Mutations in a nanobody directed at an RND transporter

The target is an RND transporter from Pseudomonadota, possibly a single domain of it: MSHSRRVAIVILLGLVLASCDKKPPEAPPSLPRVERPVLVLNLKPEATLRINIPRAALVERGGIPGVFVLNEAGEARFRLVRPGRTGGTQVEILSGLHGNETLVLGELGAVHDGTPVATK

The starting binder is a nanobody, numbered sequentially along its chain: QVQLQESGGGLVQAGGSLRVSCAASGRTFGDYAFAWFRQAPGKEREFLAAMSRGGKTHYGDSVRGRFTISRDYAKNSVDLQLDGLRPEDTAVYYCAADRNQVISSASEYYDYWGQGTQVTVSS

The predicted pose of the binder on its target:
């Protein structure tokens, strides 16, 4: 039993571990990215009782009224809202918004749940 | 009413930094949301950054991570720090303001505009 047993074991284990490095799998293709204007809500809590948004932000999907909210990953998410009175270019939202959302504006026909959105 | 005047533009080398300022005159600087836009010749006006009255910020994706918007209440100014400048950042930079609580990347949302300051980035 020679002095090299401690060195040989460490070297051998190090070489085996070094060869186990591999890349993660490639993510599947995502939806096409779009560029859209946004509206960043930053309403105080007392103002959330009467939220008004541009009518252009309101869409229907399958007969359900909603908006597209931009999440932290930069993806549009359809959110059901209950619209109220329309005043000019604005619409009251009776429920479905907290007043801290980033809403997608502009042409929304090509925007779907999960669409990646870049702010333009 | 608020009046806006941009300053701090000039010529800078690629990779360099520049700070542009928007001086706001008027009674209540704190009552406004502010935004920065730019426009190069032959191009549409481009959103860069906005700051709400409460300090919430949002950035255009083309400049996220390179540009930083801030307020200086002592000077009544809204500044845009431009880092990592490239020749394609060459444009007239405009400050805009609006009295709303919300901010938008759409330029028609802002009622008050400055005259602009030229930023030129050489290669």
């Amino acid at each position: 039993m020679s002095h090299s047993r401690r060195v040989a074991i460490v070297i051998l284990l190090g070489l085996v571990l070094a060869s186990c490095d591999k890349k993660p799998p490639e993510a599947p293709p995502s939806l096409p990215r779009v560029e859209r204007p946004v509206l960043v809500l930053n309403l105080k809590p007392e103002a959330t009782l009467r939220i008004n948004i541009p009518r252009a932000a309101l869409v229907e999907r399958g007969g359900i009224p909603g908006v597209f909210v931009l999440n932290e990953a930069g993806e549009a998410r359809f959110r059901l809202v209950r619209p109220g009175r329309t005043g000019g270019t604005q619409v009251e939202i009776l429920s479905g918004l907290h007043g801290n959302e980033t809403l997608v504006l502009g042409e929304l026909g090509a925007v779907h749940d999960g669409t990646p959105v870049a702010t333009k | 009413q608020v009046q806006l005047q941009e300053s701090g533009g000039g010529l800078v080398q690629a990779g360099g930094s520049l700070r542009v300022s928007c001086a706001a005159s008027g009674r209540t600087f704190g009552d406004y949301a502010f935004a920065w836009f730019r426009q190069a010749p032959g191009k549409e006006r481009e959103f860069l950054a906005a700051m709400s009255r409460g300090g919430k910020t949002h950035y255009g994706d083309s400049v996220r991570g390179r540009f930083t918007i801030s307020r200086d209440y002592a000077k009544n100014s809204v500044d845009l720090q431009l880092d990592g400048l490239r020749p394609e950042d060459t444009a007239v930079y405009y400050c805009a303001a609006d009295r709303n609580q919300v901010i938008s990347s759409a330029s028609e949302y802002y009622d008050y505009w400055g005259q602009g300051t030229q930023v030129t980035v050489s290669s």

All structures and outcomes here are computed predictions, untested by experiment.

The first mutant carries Ile103Met and Ser104Ala in CDR3. In the starting design, the initial reference, binder Ile103 rests against target Val40 and pairs with its backbone, while Ser104 hydrogen-bonds to the backbone of target Val38. These mutations are expected to lower affinity sharply. No reliable complex emerges. Removing the serine hydroxyl may contribute, but the two effects cannot be separated.

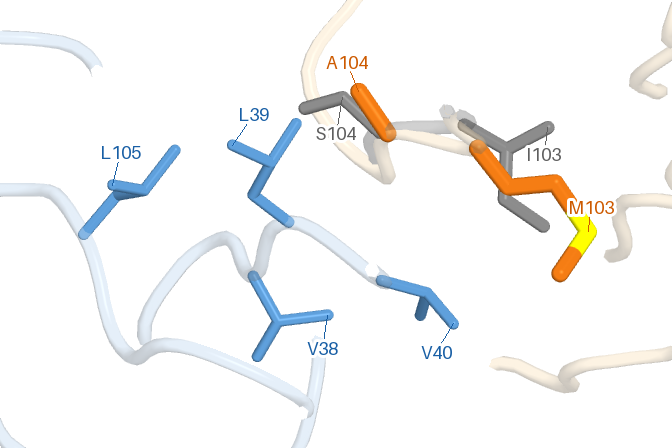
Ile103Met and Ser104Ala beside target Val38, Leu39 and Val40, with old side chains gray, new ones orange and target residues blue. Here and below, any dashes link polar atoms that lie close in one sampled model; the text goes by what most predictions agree on, which may be fewer bonds.

Binder Tyr59 grazes target Thr119, Val102 lies against target Leu39 and Leu41, and Tyr109 also meets that Leu39. It is through Tyr59Ile, Val102Ile and Tyr109Phe that the binder is next modified, and its predicted affinity falls steeply. Its position becomes uncertain, so no contact explains the loss, although the changes at 102 and 109 are chemically conservative.

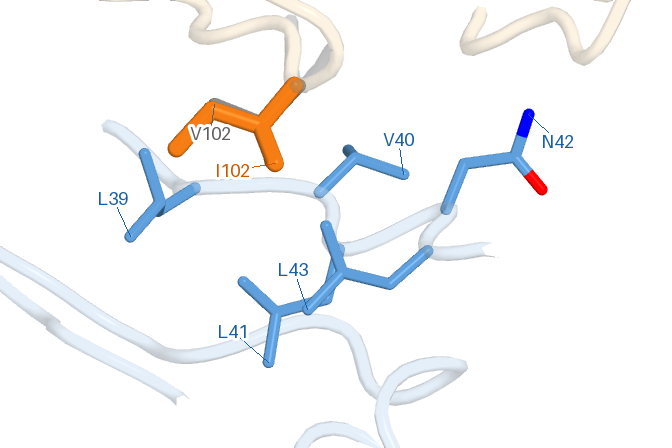
Val102Ile with target residues Leu39 to Leu43.

Tyr59Glu puts a charge at the binder's light contact with target Thr119, while Ile103Met alters the side chain on target Val40. The bottom line on this pair is much poorer predicted binding. With no dependable model of the complex, the cause stays open.

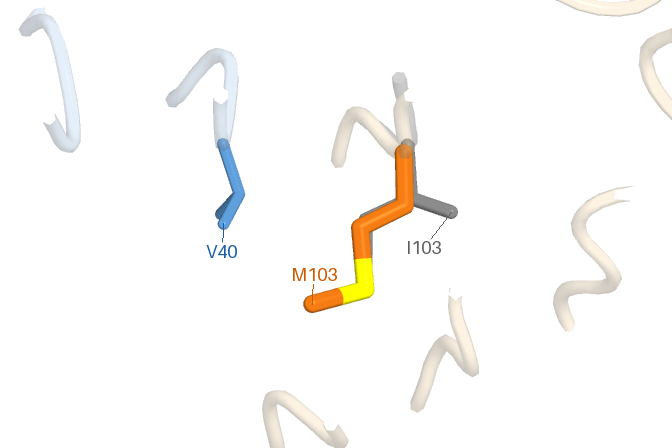
Ile103Met with target Val40.

Lys56Ser joins Tyr59Asn and Val102Ile in another mutant. Binder Lys56, in CDR2, lies across target Val40 and Asn42 and hydrogen-bonds to the target backbone at Leu41 and Asn100. The three mutations are expected to weaken binding greatly, and the binder cannot be placed with confidence. All three mutants replacing Tyr59 fare badly, so its ring may support the binder's structure, though it is never changed alone.

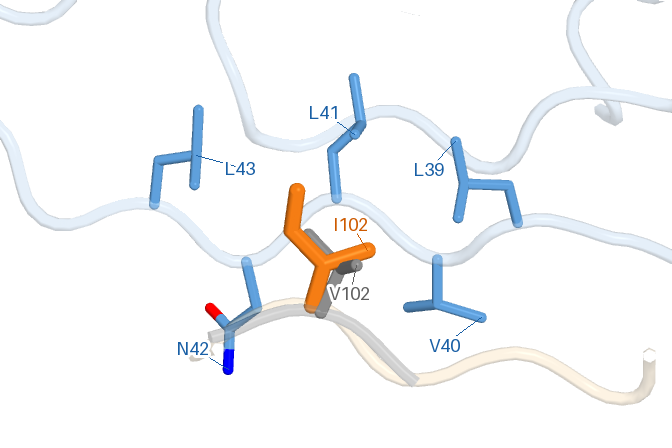
Val102Ile near target Leu39, Leu41 and their neighbors.

Binder Arg53 has no lasting target contact, whereas His58 touches target Val38, Val40 and Thr119 and hydrogen-bonds to the last. When Arg53Trp and His58Tyr modify the binder, its computed affinity drops far below the reference. Both introduce large aromatic groups, but the uncertain structure offers no explanation.

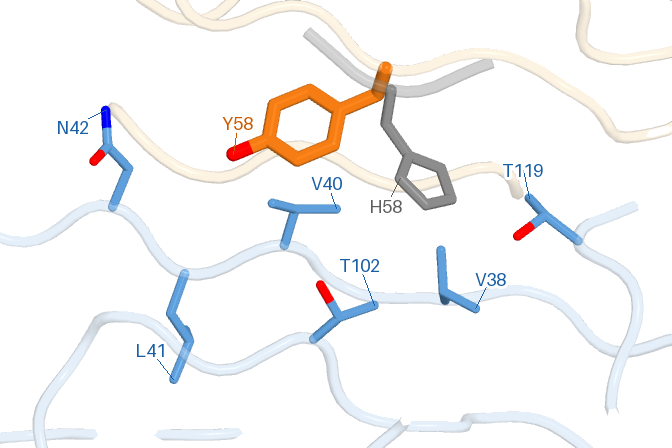
His58Tyr, overlaid on the reference pose, with target Val38, Val40, Thr102 and Thr119.

Ile103Ser and Ser104Met change the binder residues that hold target Val40 and Val38, respectively. The predicted verdict is much poorer binding. No clear binding mode remains. Plausibly, serine offers too little nonpolar surface to Val40, and methionine cannot replace a hydroxyl in a hydrogen bond.

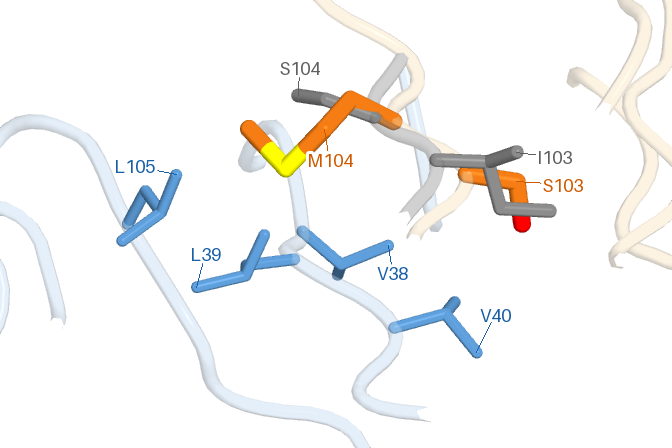
Ile103Ser and Ser104Met with target Val38, Leu39, Val40 and Leu105.

Binder Ser105 hydrogen-bonds to the target backbone at Val38 and Lys120, and Tyr109 covers target Leu39. Ser105Thr and Tyr109Lys are expected to reduce affinity markedly. The complex is poorly defined. Since threonine keeps a hydroxyl, the likelier cause is the exchange of an aromatic ring for a charge beside a leucine.

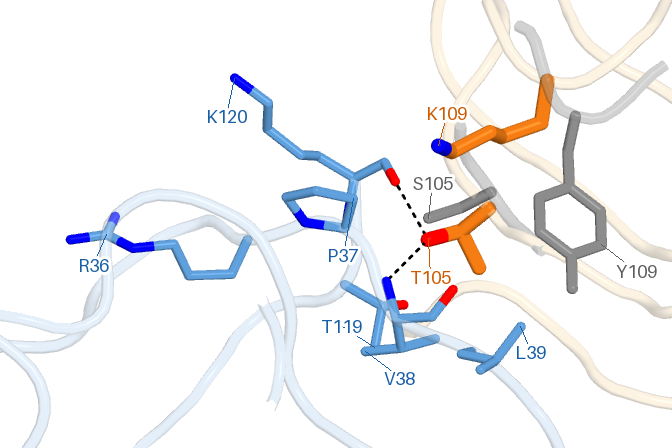
Ser105Thr and Tyr109Lys with target Val38, Leu39 and Lys120.

Ser104Asn and Ser105Tyr replace both binder serines that bond to the backbone of target Val38. Through these changes, modelled affinity falls a long way. The binder finds no convincing position, perhaps because larger side chains prevent a close approach of the two backbones.

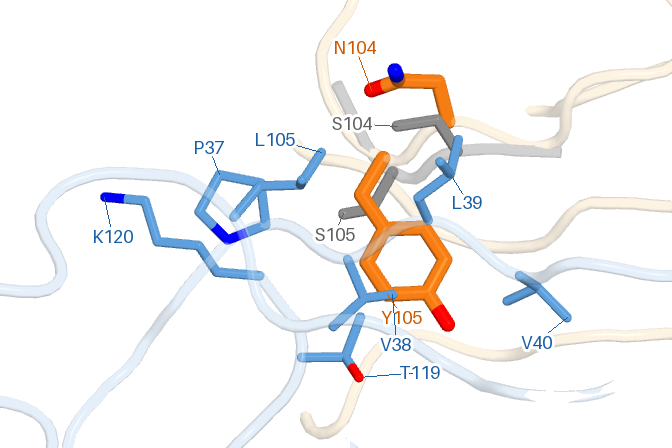
Ser104Asn and Ser105Tyr, overlaid on the reference pose, with target Val38, Leu39 and Lys120.

Gly54Lys adds a long, charged side chain where the binder just brushes target Asn42, and Ser105Val removes the hydroxyl near target Val38 and Lys120. In sum, predicted binding is much poorer. No trustworthy contacts can be read, but valine's inability to form side-chain hydrogen bonds may matter.

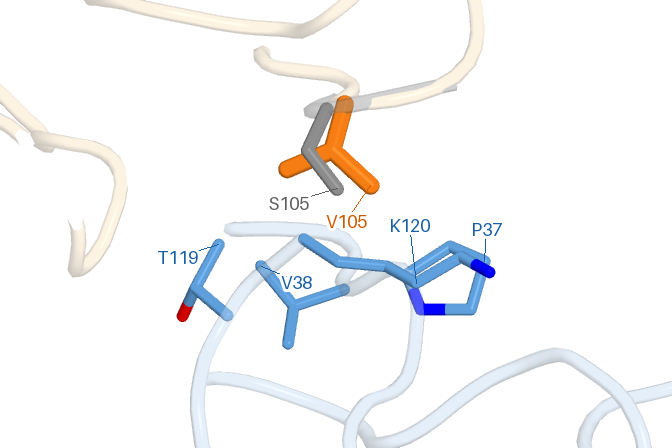
Ser105Val, overlaid on the reference pose, with target Pro37, Val38, Thr119 and Lys120.

The next mutant combines Arg53Trp, Gly54Asn and Ile103Met. Of the old binder residues, only Ile103 engages firmly, at target Val40. These mutations are expected to raise affinity greatly, and the mutant becomes the reference. Binder Trp53 lies against target Lys44 and hydrogen-bonds to the backbone of target Asn42, while Asn54 bonds to that same asparagine. Met103 keeps the isoleucine's contacts. Binder Lys56 gives up its contact with target Val40 and both bonds to the target backbone. The new CDR2 contacts probably outweigh those losses, though no mutation is isolated. Trp53 and Met103 both occur in earlier unfavorable mutants, so their company appears to matter.

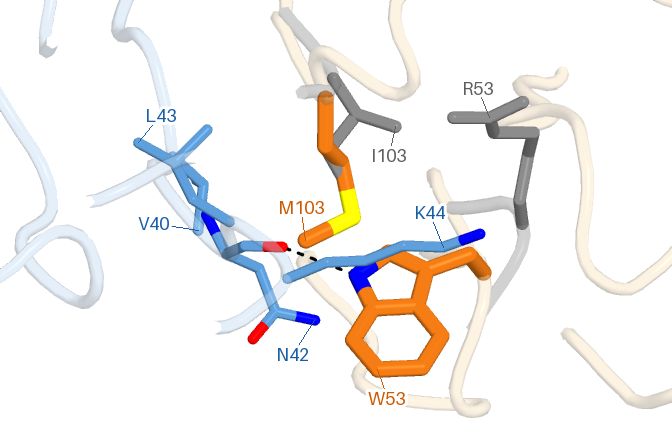
Ile103Met and Arg53Trp with target Val40, Asn42, Leu43 and Lys44.

Binder Ser104 bonds to the backbone of target Val38, and Ala106 skims target Pro37 and Val38. It is through Ser104Asp and Ala106Asn that the new reference is modified, and its predicted affinity falls sharply. Asp104 touches target Leu39 but lacks the hydrogen bond, Asn106 makes no stable contact, and binder Tyr109 loses target Pro54 and Leu105. Charged aspartate cannot donate a side-chain hydrogen bond and probably suits the neighboring leucine poorly.

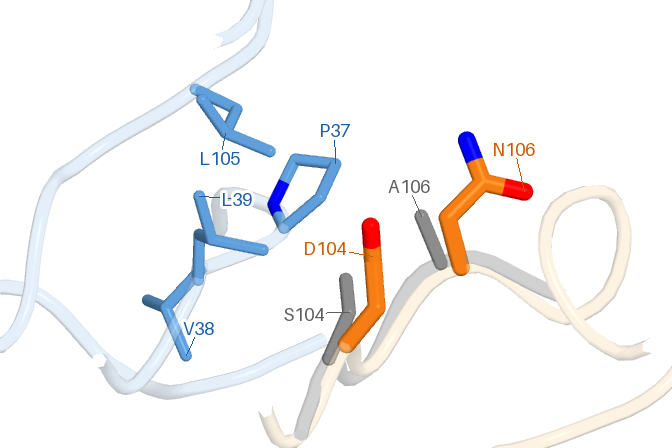
Ser104Asp and Ala106Asn with target Pro37, Val38, Leu39 and Leu105.

Trp53Gln removes the binder's ring from target Asn42 and Lys44, and Ser105Met lengthens the residue bonded to target Val38 and Lys120. The bottom line is far poorer expected binding. The model no longer settles on a complex. Losing either the broad indole surface or the small hydroxyl side chain could be responsible.

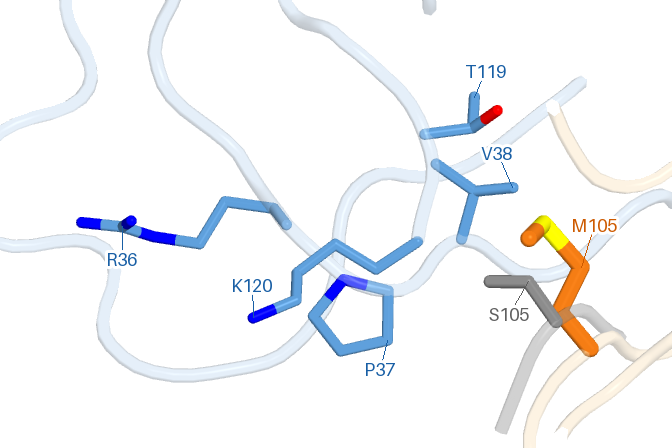
Ser105Met with target Pro37, Val38, Thr119 and Lys120.

In the reference, binder His58 contacts target Val40 and Thr119, hydrogen-bonding to the latter, while Asp98 has no persistent target partner. His58Tyr and Asp98Asn are expected to raise affinity, and both are carried forward. Tyr58 keeps the histidine's contacts and adds target Val38 and Thr102. Asn98 remains unengaged, and binder Asp61 loses its backbone pairing with target Thr119. The larger ring may cover this patch better. However, Tyr58 with Trp53 fares badly in the starting background, so any benefit seems to depend on context, and Asn98 could act indirectly.

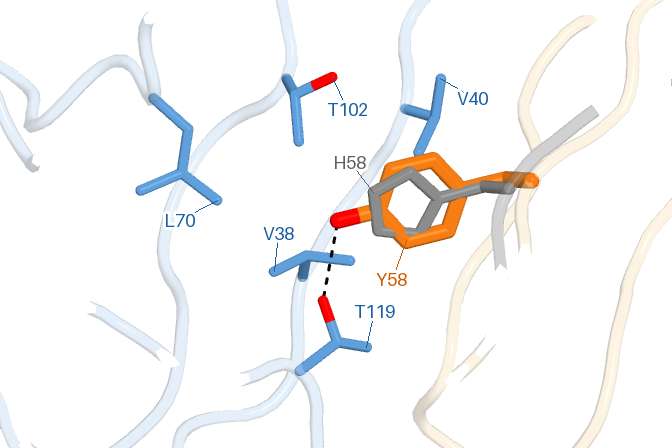
His58Tyr with target Val38, Val40, Leu70, Thr102 and Thr119.

Tyr58Trp further enlarges the binder's ring on that patch, and Ser105Gly strips the side chain beside target Val38 and Lys120. With these modifications, computed affinity falls steeply. Trp58 loses target Thr102 and the hydrogen bond to target Thr119, and Gly105 loses its hydrogen bonds, including the backbone pairing. Binder Phe47 and Asp61 also part from target Thr119 and Ala118, respectively. Glycine's flexibility may loosen the loop, while the indole may displace nearby framework residues.

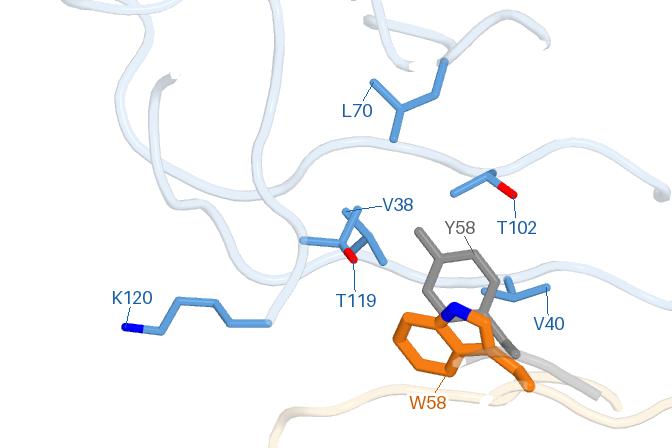
Tyr58Trp with target Val38, Val40, Thr102 and Thr119.

Ser105Thr adds a methyl group to the binder residue bonded to target Val38 and Lys120, and Ala106Asp puts a charge at the glancing contact with target Pro37 and Val38. The predicted verdict is improved binding, and this mutant becomes the reference. Thr105 retains the serine's hydrogen bonds, and Asp106 stays peripheral. Binder Phe47 loses target Thr119, while Tyr58 loses its hydrogen bond to that residue and its contact with target Thr102. The contacts therefore do not explain the gain, though branched threonine may favor an extended backbone suited to pairing.

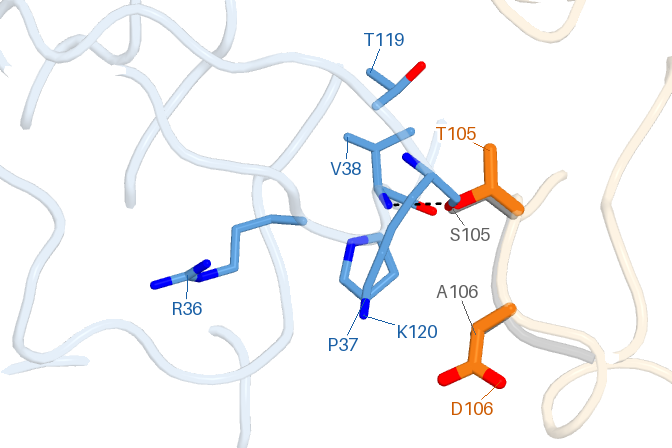
Ser105Thr and Ala106Asp with target Arg36, Pro37, Val38 and Lys120.

The best design overall carries Arg53Trp, Gly54Asn, His58Tyr, Asp98Asn, Ile103Met, Ser105Thr and Ala106Asp. Its interface is confidently modelled, and it is predicted to bind far better than the start: QVQLQESGGGLVQAGGSLRVSCAASGRTFGDYAFAWFRQAPGKEREFLAAMSWNGKTYYGDSVRGRFTISRDYAKNSVDLQLDGLRPEDTAVYYCAANRNQVMSTDSEYYDYWGQGTQVTVSS

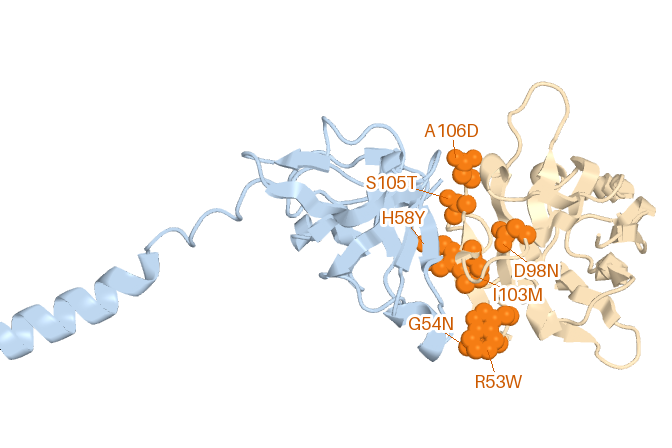
The whole final complex, with the target pale blue, the binder pale orange and mutated side chains as orange spheres.

The predictions favor a binder that runs CDR3 along the target from Val38 to Lys44, pairing the backbones of binder Gln101, Met103 and Thr105 with target Asn42, Val40 and Val38. Hydrophobic side chains accompany this pairing: binder Val102 on target Leu39 and Leu41, Met103 on target Val40, and Tyr109 on target Leu39, Pro54 and Leu105. Small hydroxyl side chains are favored beside the target backbone, with serine at binder position 104 and serine or threonine at 105.

In CDR2, the favored combination has binder Ser52, Trp53 and Asn54 hydrogen-bonding to target Asn42, the tryptophan resting on target Lys44, and binder Tyr58 covering target Val38 and Val40. Framework Asp61 adds hydrogen bonds to target Thr119.

The predictions disfavor binders that replace Ser104 or Tyr59, put glycine, valine or a bulky residue at 105, or carry Gln53, Trp58, Ile102, Ser103 or Lys109. Each of these cautions comes from mutations made in combination, so none establishes the effect of one residue alone.